# Mutating a nanobody against a barley lipid-transfer protein

The target was a probable non-specific lipid-transfer protein from barley (Hordeum vulgare).

Target sequence: ACEPAQLAVCASAILGGTKPSGECCGNLRAQQGCLCQYVKDPNYGHYVSSPHARDTLNLCGIPVPHC

Starting nanobody, numbered sequentially along the chain: QWQLVESGGGLVQAGGSLRLSCTASGRTIRILDAGWYRQTAGNEREWVAYIFGNGLAVYADSVKGRFTISRDNAKNTVYLQMNSLKPEDTAVYYCAAYLEDPERGIIRDSHESWGQGTPVTVSS

The predicted pose of the binder on its target:
Amino acid sequence: ACEPAQLAVCASAILGGTKPSGECCGNLRAQQGCLCQYVKDPNYGHYVSSPHARDTLNLCGIPVPHC
Amino acid sequence: QWQLVESGGGLVQAGGSLRLSCTASGRTIRILDAGWYRQTAGNEREWVAYIFGNGLAVYADSVKGRFTISRDNAKNTVYLQMNSLKPEDTAVYYCAAYLEDPERGIIRDSHESWGQGTPVTVSS
Repeated sequence: ACEPAQLAVCASAILGGTKPSGECCGNLRAQQGCLCQYVKDPNYGHYVSSPHARDTLNLCGIPVPHC
Repeated sequence: QWQLVESGGGLVQAGGSLRLSCTASGRTIRILDAGWYRQTAGNEREWVAYIFGNGLAVYADSVKGRFTISRDNAKNTVYLQMNSLKPEDTAVYYCAAYLEDPERGIIRDSHESWGQGTPVTVSS
């Protein structure tokens, strides 16, 4: 299920540009199929579309989705 | 132009409280969501708290139960209420946010233009 609150552990990486933790990467991988839904959600779209969000996905080895 | 301005820091004894403010300047800009960060000399900026546009608030473990992030959309301001302060909370506190320009429908990310921050010193 899509649980955007679980991405909050990624805030220092997504918002602050630091290296993502293993918990961050695990949560992103578990919600990989939700990312396009979040991109379109006005509550979370900006969070998941930030430039550091792409870097975070890359560092976690997760492909950036095509929305 | 727009920017975020942090204020409210100061010197406080351990166990005390401070409320930090983060205000977006700009005629047509509003805060969508925002976070607070802190930094000590020689270290990387550390995430402290984040509030999403829908009001969901999340916290770093080191501050849970002591800090509260909140927002006042009418004042275009996000707050960090810091209670039960400890000497290890001493840092310069910064805010960053995603800002909406509703006339253009554009979202701007302030994380590339950090402000000067507001220093907090907690003495024992």

All structures and effects on binding described here were inferred by computation, not measured.

## Step 1: Ile107Tyr

Ile107, in the binder's CDR3 loop, only grazed target His46. Tyrosine in its place was predicted to be tolerated, and the starting design remained the incumbent, the best so far. The larger ring found no lasting contact, suggesting that this position contributed little.

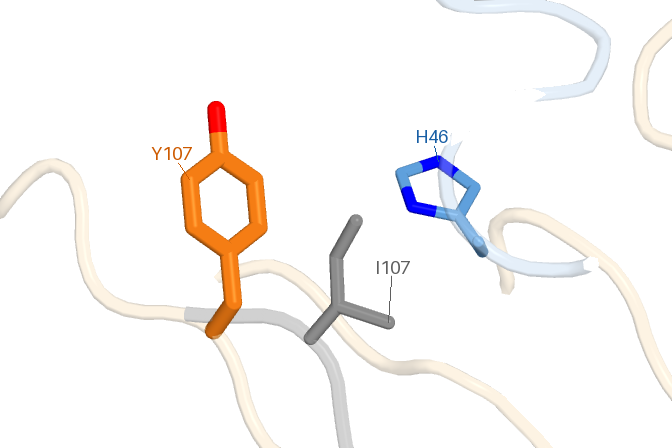
Ile107Tyr beside target His46, with the old side chain in gray, the new one in orange and the target in blue. Dashes in these pictures mark polar contacts in a single prediction; the description keeps to bonds found in a majority of the models.

## Step 2: Asn54Ile

In CDR2, Asn54 rested against target Asn43 and hydrogen-bonded to Tyr44. The isoleucine variant ranked lower and was dropped. It could not be placed reliably on the target, leaving the cause uncertain, though a side chain that branches next to the backbone may have suited this loop poorly.

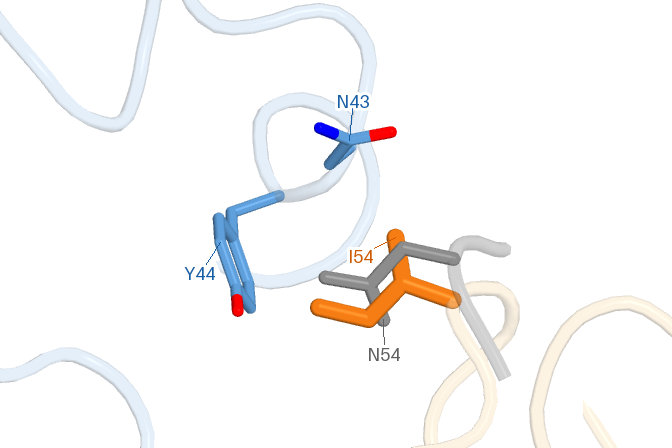
Asn54Ile with target Asn43 and Tyr44.

## Step 3: Tyr50Asp/Gly53Asn

Two CDR2 residues changed together: Tyr50, which lay against target Leu15 and Tyr47, and Gly53, which brushed Asn43. The pair came out behind in the prediction, with no dependable binding geometry. Swapping an aromatic ring for a short acid beside hydrophobic partners was plausibly costly, but neither mutation was tried alone.

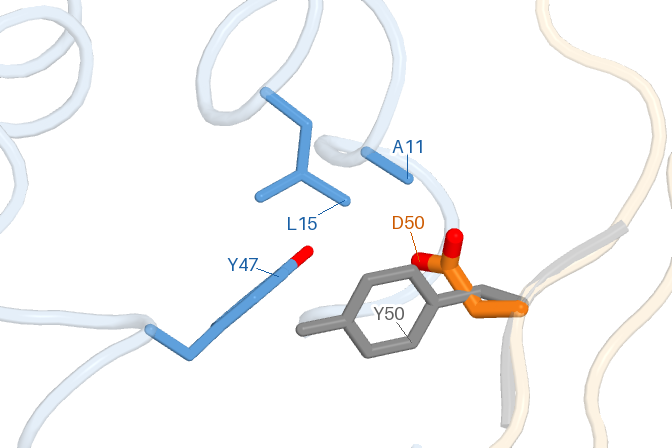
Tyr50Asp overlaid on the earlier design's pose, with target Ala11, Leu15 and Tyr47.

## Step 4: Asn54Tyr/Leu56Tyr

Tyrosines replaced both Asn54, the partner of target Asn43 and Tyr44, and its CDR2 neighbor Leu56, which touched target Ala5. The combination was predicted to be damaging. No trustworthy arrangement of the complex emerged; two large rings may have been too much for the space.

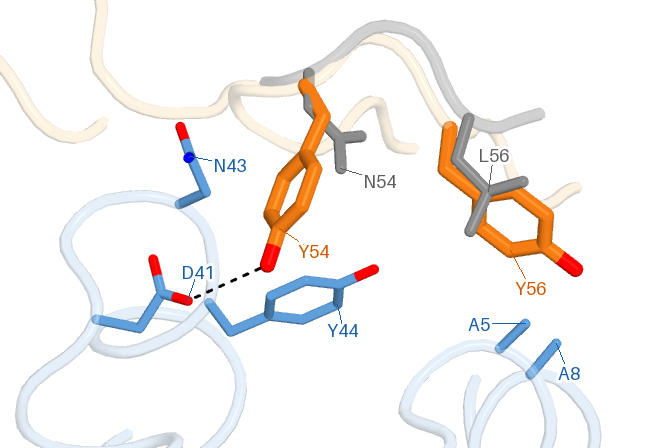
Asn54Tyr/Leu56Tyr among target Ala5, Ala8, Asp41, Asn43 and Tyr44.

## Step 5: Phe52Arg/Leu56Ile

Phe52 in CDR2 sat against target Tyr44 and Tyr47, while Leu56 met target Ala5. With arginine and isoleucine in their places, the design ranked lower. Its placement was uncertain. A charge where a nonpolar ring had been was one possible problem, although the isoleucine could also have mattered.

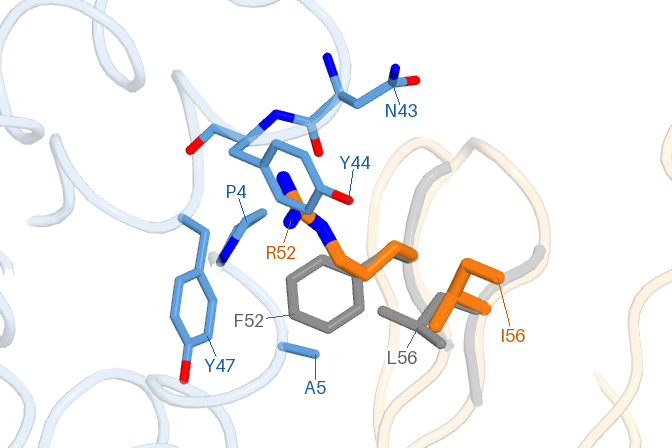
Phe52Arg/Leu56Ile superimposed on the earlier pose, near target Ala5, Tyr44 and Tyr47.

## Step 6: Phe52His

This time Phe52, with its contacts to the two target tyrosines, changed alone. Histidine came out behind in the prediction, so the starting design stayed. There were no reliable new contacts to inspect, but the result suggested that a smaller, more polar ring could not stand in for a hydrophobic one.

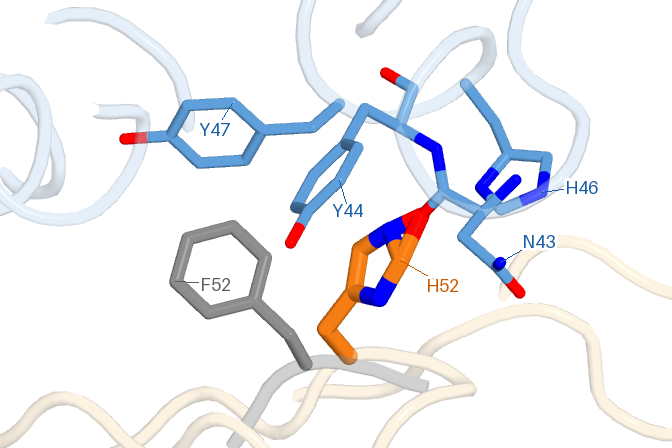
Phe52His with target Asn43, Tyr44, His46 and Tyr47.

## Step 7: Gly53Arg

Lacking a side chain, Gly53 in CDR2 scarcely reached target Asn43. Arginine there was predicted to be advantageous, and the variant became the incumbent. The new residue packed against target Pro42 and Asn43, probably helping by extending the interface over a loop that glycine had left mostly uncovered.

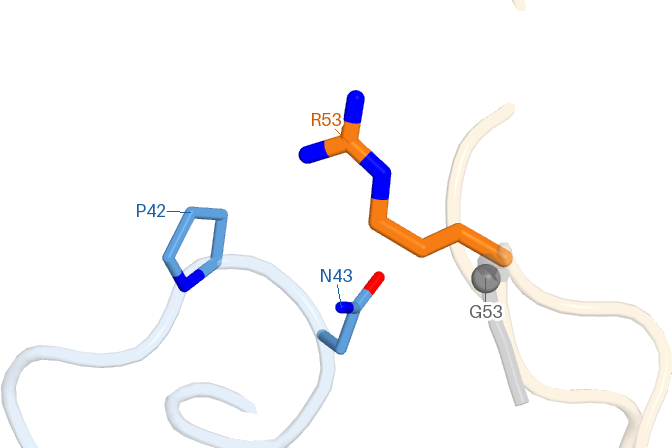
Gly53Arg next to target Pro42 and Asn43.

## Step 8: Ile107Leu

In the new incumbent, Ile107 leaned on target His46. Leucine ranked about level and was not adopted. It only skimmed that histidine, and the binder's framework Trp47 lost contact with target Gly16; apparently neither change cost much.

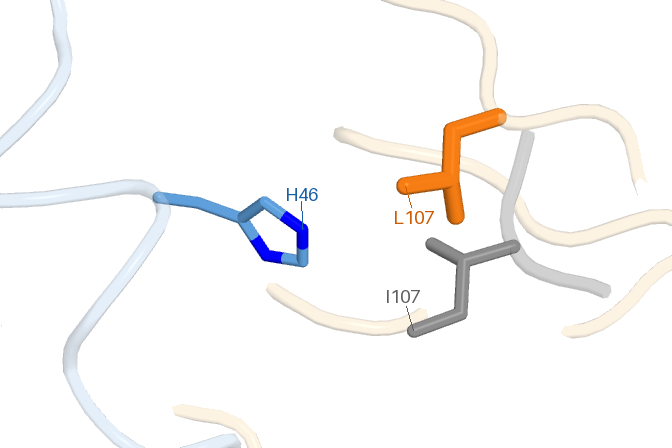
Ile107Leu beside target His46.

## Step 9: Ile107Tyr

Tyrosine again replaced Ile107, now in a design where the isoleucine packed against target His46. The mutation was predicted to be tolerated, leaving the incumbent in place. The ring had no stable partner, and binder Trp47 parted from target Gly16, further evidence that these contacts were dispensable.

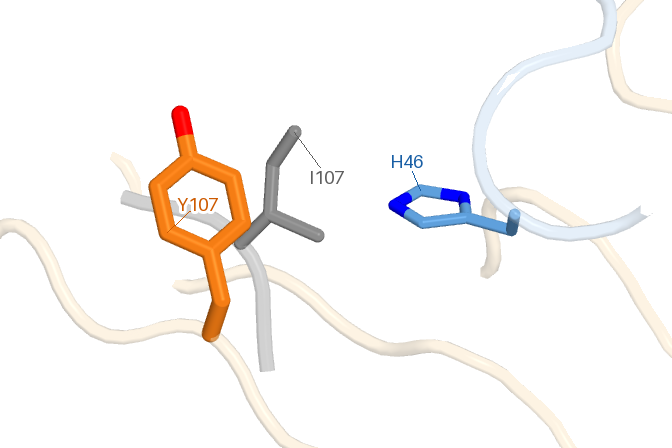
Ile107Tyr shown with target His46.

## Step 10: Phe52Ile/Val58Ala

Both mutations shrank CDR2 side chains: Phe52 touched target Tyr44 and Tyr47, and Val58 lay on the target's helical Ala8 and Ala11. This variant ranked far lower and had no convincing position on the target. Thinning the hydrophobic packing in two places was a likely cause, though the two effects could not be separated.

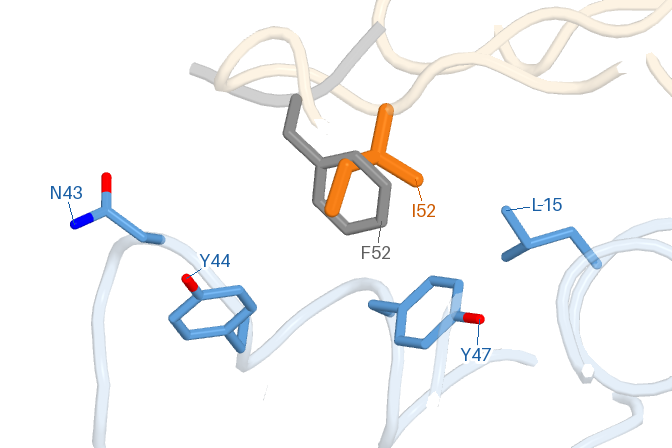
Phe52Ile among target Leu15, Asn43, Tyr44 and Tyr47.

## Step 11: Ile107Thr

Ile107, still against target His46, was exchanged for the smaller, polar threonine. The prediction put the two designs about even, and isoleucine stayed. Threonine held no persistent contact, so this position seemed fairly indifferent to both size and polarity.

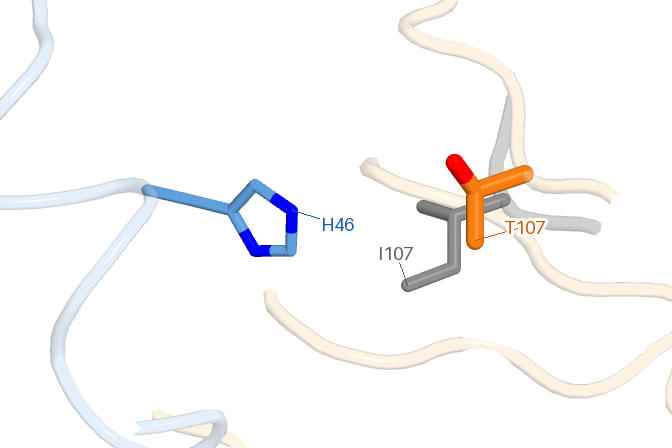
Ile107Thr near target His46.

## Step 12: Tyr98Gly

Tyr98 in CDR3 packed against target His46, and glycine removed its side chain entirely. The variant came out ahead in the prediction and took over as incumbent. Gly98 hardly touched the histidine, but the binder's CDR1 residue Asp33 recovered a hydrogen bond to it that the starting design had made. Clearing the ring may have let the histidine settle among better partners.

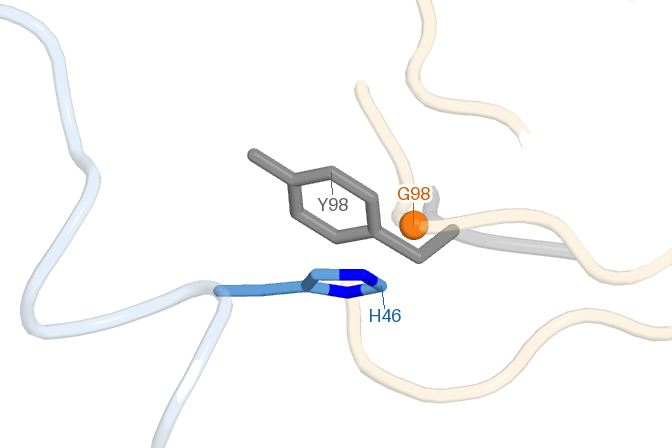
Tyr98Gly with target His46.

## Step 13: Arg108Glu

Arg108 in CDR3 also lay against target His46. Reversing its charge with glutamate was predicted to be tolerated, without displacing the incumbent. Glu108 made no consistent contact, implying that neither the positive charge nor its packing was essential.

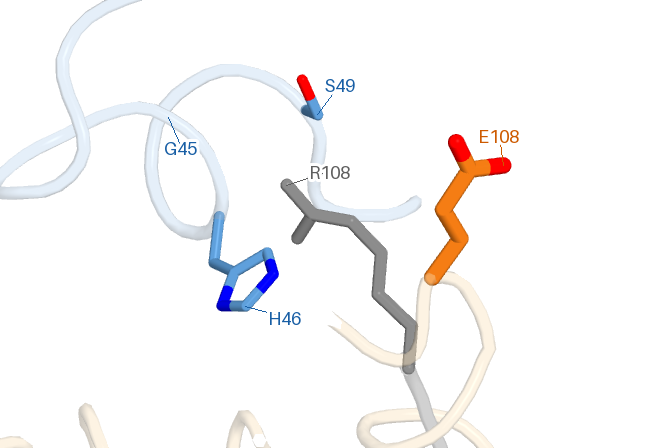
Arg108Glu alongside target Gly45, His46 and Ser49.

## Step 14: Val58Trp

Val58, then touching target Ala11, gave way to the much larger tryptophan. The design ranked lower and was set aside. Trp58 reached target Pro4, Ala5, Leu7, Ala8 and Tyr47. Elsewhere, binder Leu56 and His111 picked up target Tyr44 and Leu15 respectively, while binder Trp47 lost target Ser12. Despite the wider contact, the bulk may have disturbed how the binder sat on the helix.

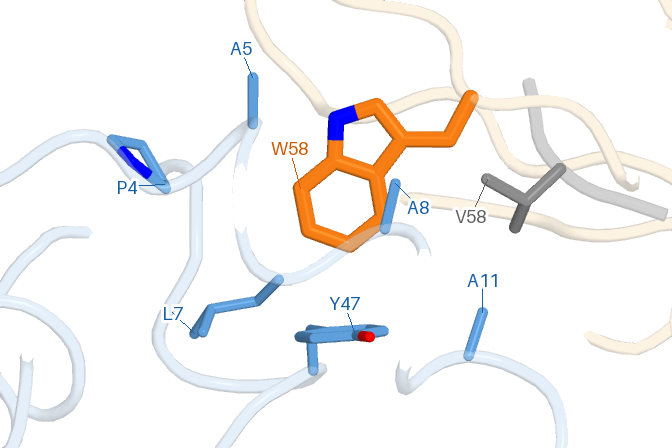
Val58Trp with target Pro4, Ala5, Leu7, Ala8, Ala11 and Tyr47.

## Step 15: Asn54Leu

Asn54 was hydrogen-bonded to target Tyr44. Replacing it with leucine was predicted to be advantageous, and the mutation was carried forward. Leu54 had no regular target contact, though His111 in the binder's CDR3 gained packing against target His46. The local contacts did not explain the gain. Isoleucine's opposite result in step 2 could reflect its different branching or the mutations adopted since.

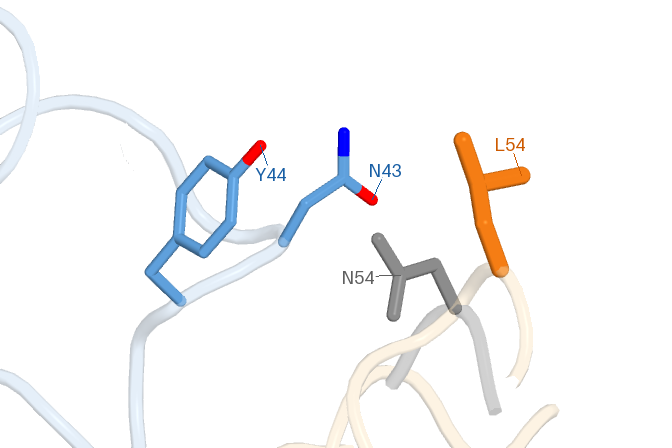
Asn54Leu beside target Asn43 and Tyr44.

## Step 16: Phe52Met/Arg108His

By now Phe52 touched target Ala8 and Tyr44, while binder Arg108 met target Gly45 and hydrogen-bonded to the backbone of target Val39. The double mutant ranked higher and became the incumbent.

Met52 kept the Tyr44 contact, and His108 had no firm partner. Binder Asp33 gained target Asn43, binder His111 gained target Ser49, and binder Ile107 replaced Ile106 against target Pro42. Flexible, nonpolar methionine may have allowed a closer fit, but either mutation could have been responsible.

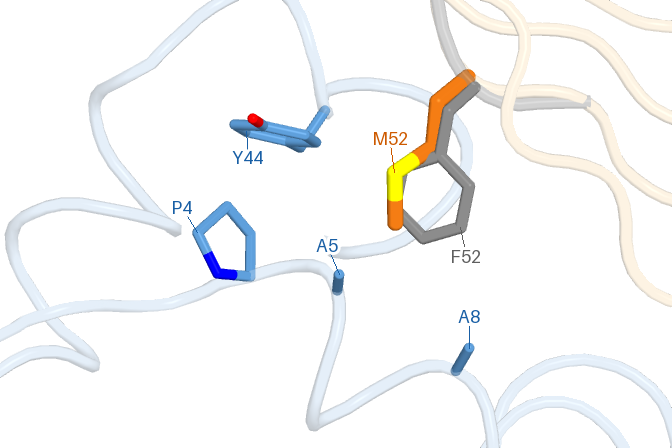
Phe52Met with target Pro4, Ala5, Ala8 and Tyr44.

## Step 17: Gly98Lys/Ser110Asp

Two charges entered CDR3, at Gly98, which grazed target His46, and Ser110, which had no sustained contact. The result came out far behind in the prediction. Lys98 pressed on the histidine, Asp110 found no partner, and the binder shifted. Its Leu32 moved from target Pro42 to His46 and its Asp33 lost target Asn43 and Tyr44, although CDR2 gained contacts. Refilling the space at position 98 was a plausible cause, with the aspartate's share unknown.

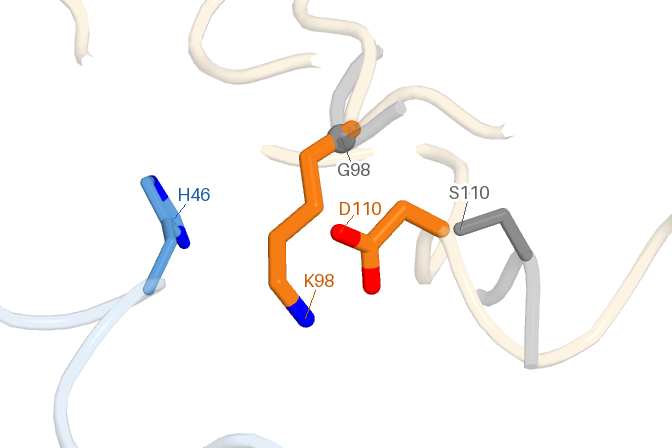
Gly98Lys/Ser110Asp near target His46, with the old binder overlaid on the new pose.

## Step 18: Gly35Ser

Gly35 in CDR1 made only glancing contact with target His46. Serine was predicted to be severely damaging and was not kept. It brushed target Leu15, while binder Tyr37 lost its hydrogen bond to target His46 and binder Asp33 lost target Asn43. Even a small side chain seemed enough to crowd the residues around the histidine.

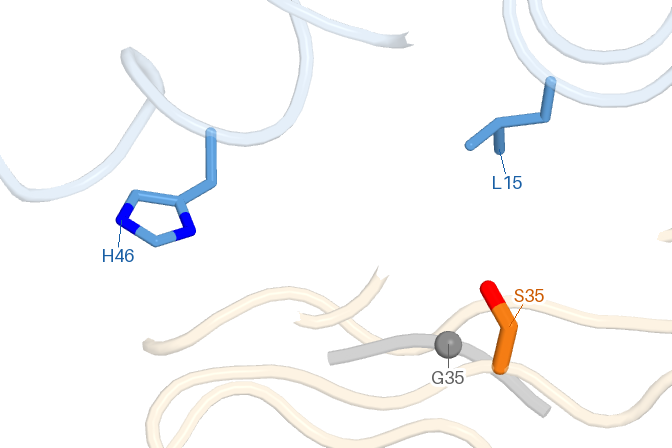
Gly35Ser with target Leu15 and His46.

## Step 19: His111Phe

His111 hydrogen-bonded to both the backbone and side chain of target His46, and packed against that residue and target Ser49, Ser50 and Pro51. With phenylalanine, the design ranked far lower, so the incumbent stood. The new ring kept most of the packing but neither hydrogen bond, and binder Asp33 also lost its bond to the His46 backbone. CDR2 gained some packing, apparently too little to replace the polar network.

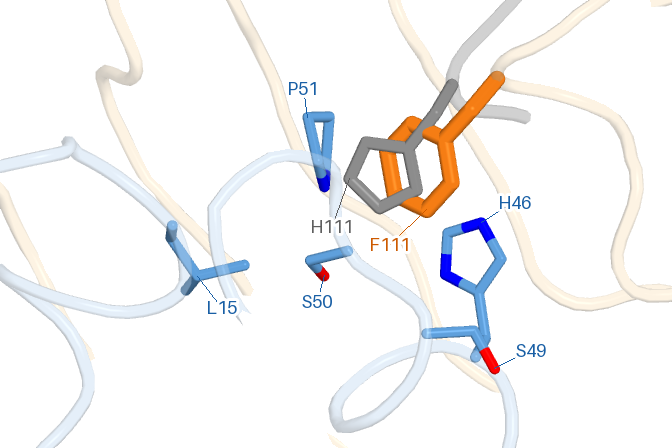
His111Phe among target Leu15, His46, Ser49, Ser50 and Pro51.

## Phe52Met/Gly53Arg/Asn54Leu/Tyr98Gly/Arg108His

The incumbent from step 16 was the best design overall. It ranked far higher than the start, and its interface was predicted with moderate confidence.

Final sequence: QWQLVESGGGLVQAGGSLRLSCTASGRTIRILDAGWYRQTAGNEREWVAYIMRLGLAVYADSVKGRFTISRDNAKNTVYLQMNSLKPEDTAVYYCAAGLEDPERGIIHDSHESWGQGTPVTVSS

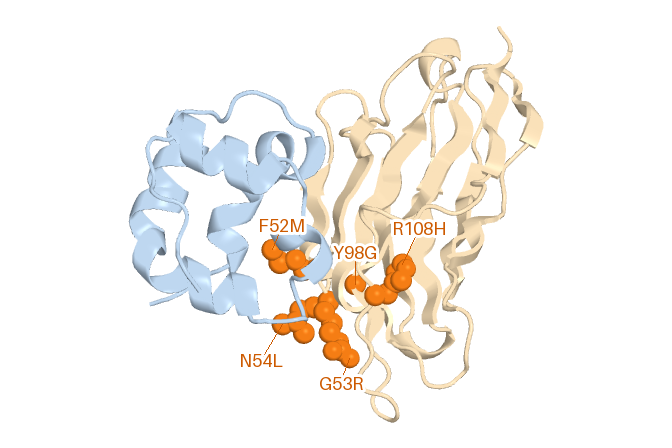
The final complex, with the target in pale blue, the binder in pale orange and side chains that differ from the start as orange spheres.

## What this target wants from a binder

The predictions favored a polar, uncrowded setting for target His46. Binder Asp33, Tyr37 and His111 supplied the hydrogen bonds, while glycines at 35 and 98 appeared to leave the necessary room.

Along the target helix from Ala5 to Gly16, the favored design used hydrophobic packing, with aromatic Trp47 and Tyr50 beside the more compact Leu56 and Val58. At the target's Pro42 to Tyr44 loop, the predictions favored a long arginine at binder position 53 and a nonpolar methionine or phenylalanine at 52. Leucine at 54 seemed to help indirectly, and positions 107 and 108 accepted varied side chains.

The changes to avoid, by these predictions, were added bulk at binder positions 35, 58 and probably 98, polar replacements at 52 and possibly 50, and a ring at 111 that could not hydrogen-bond.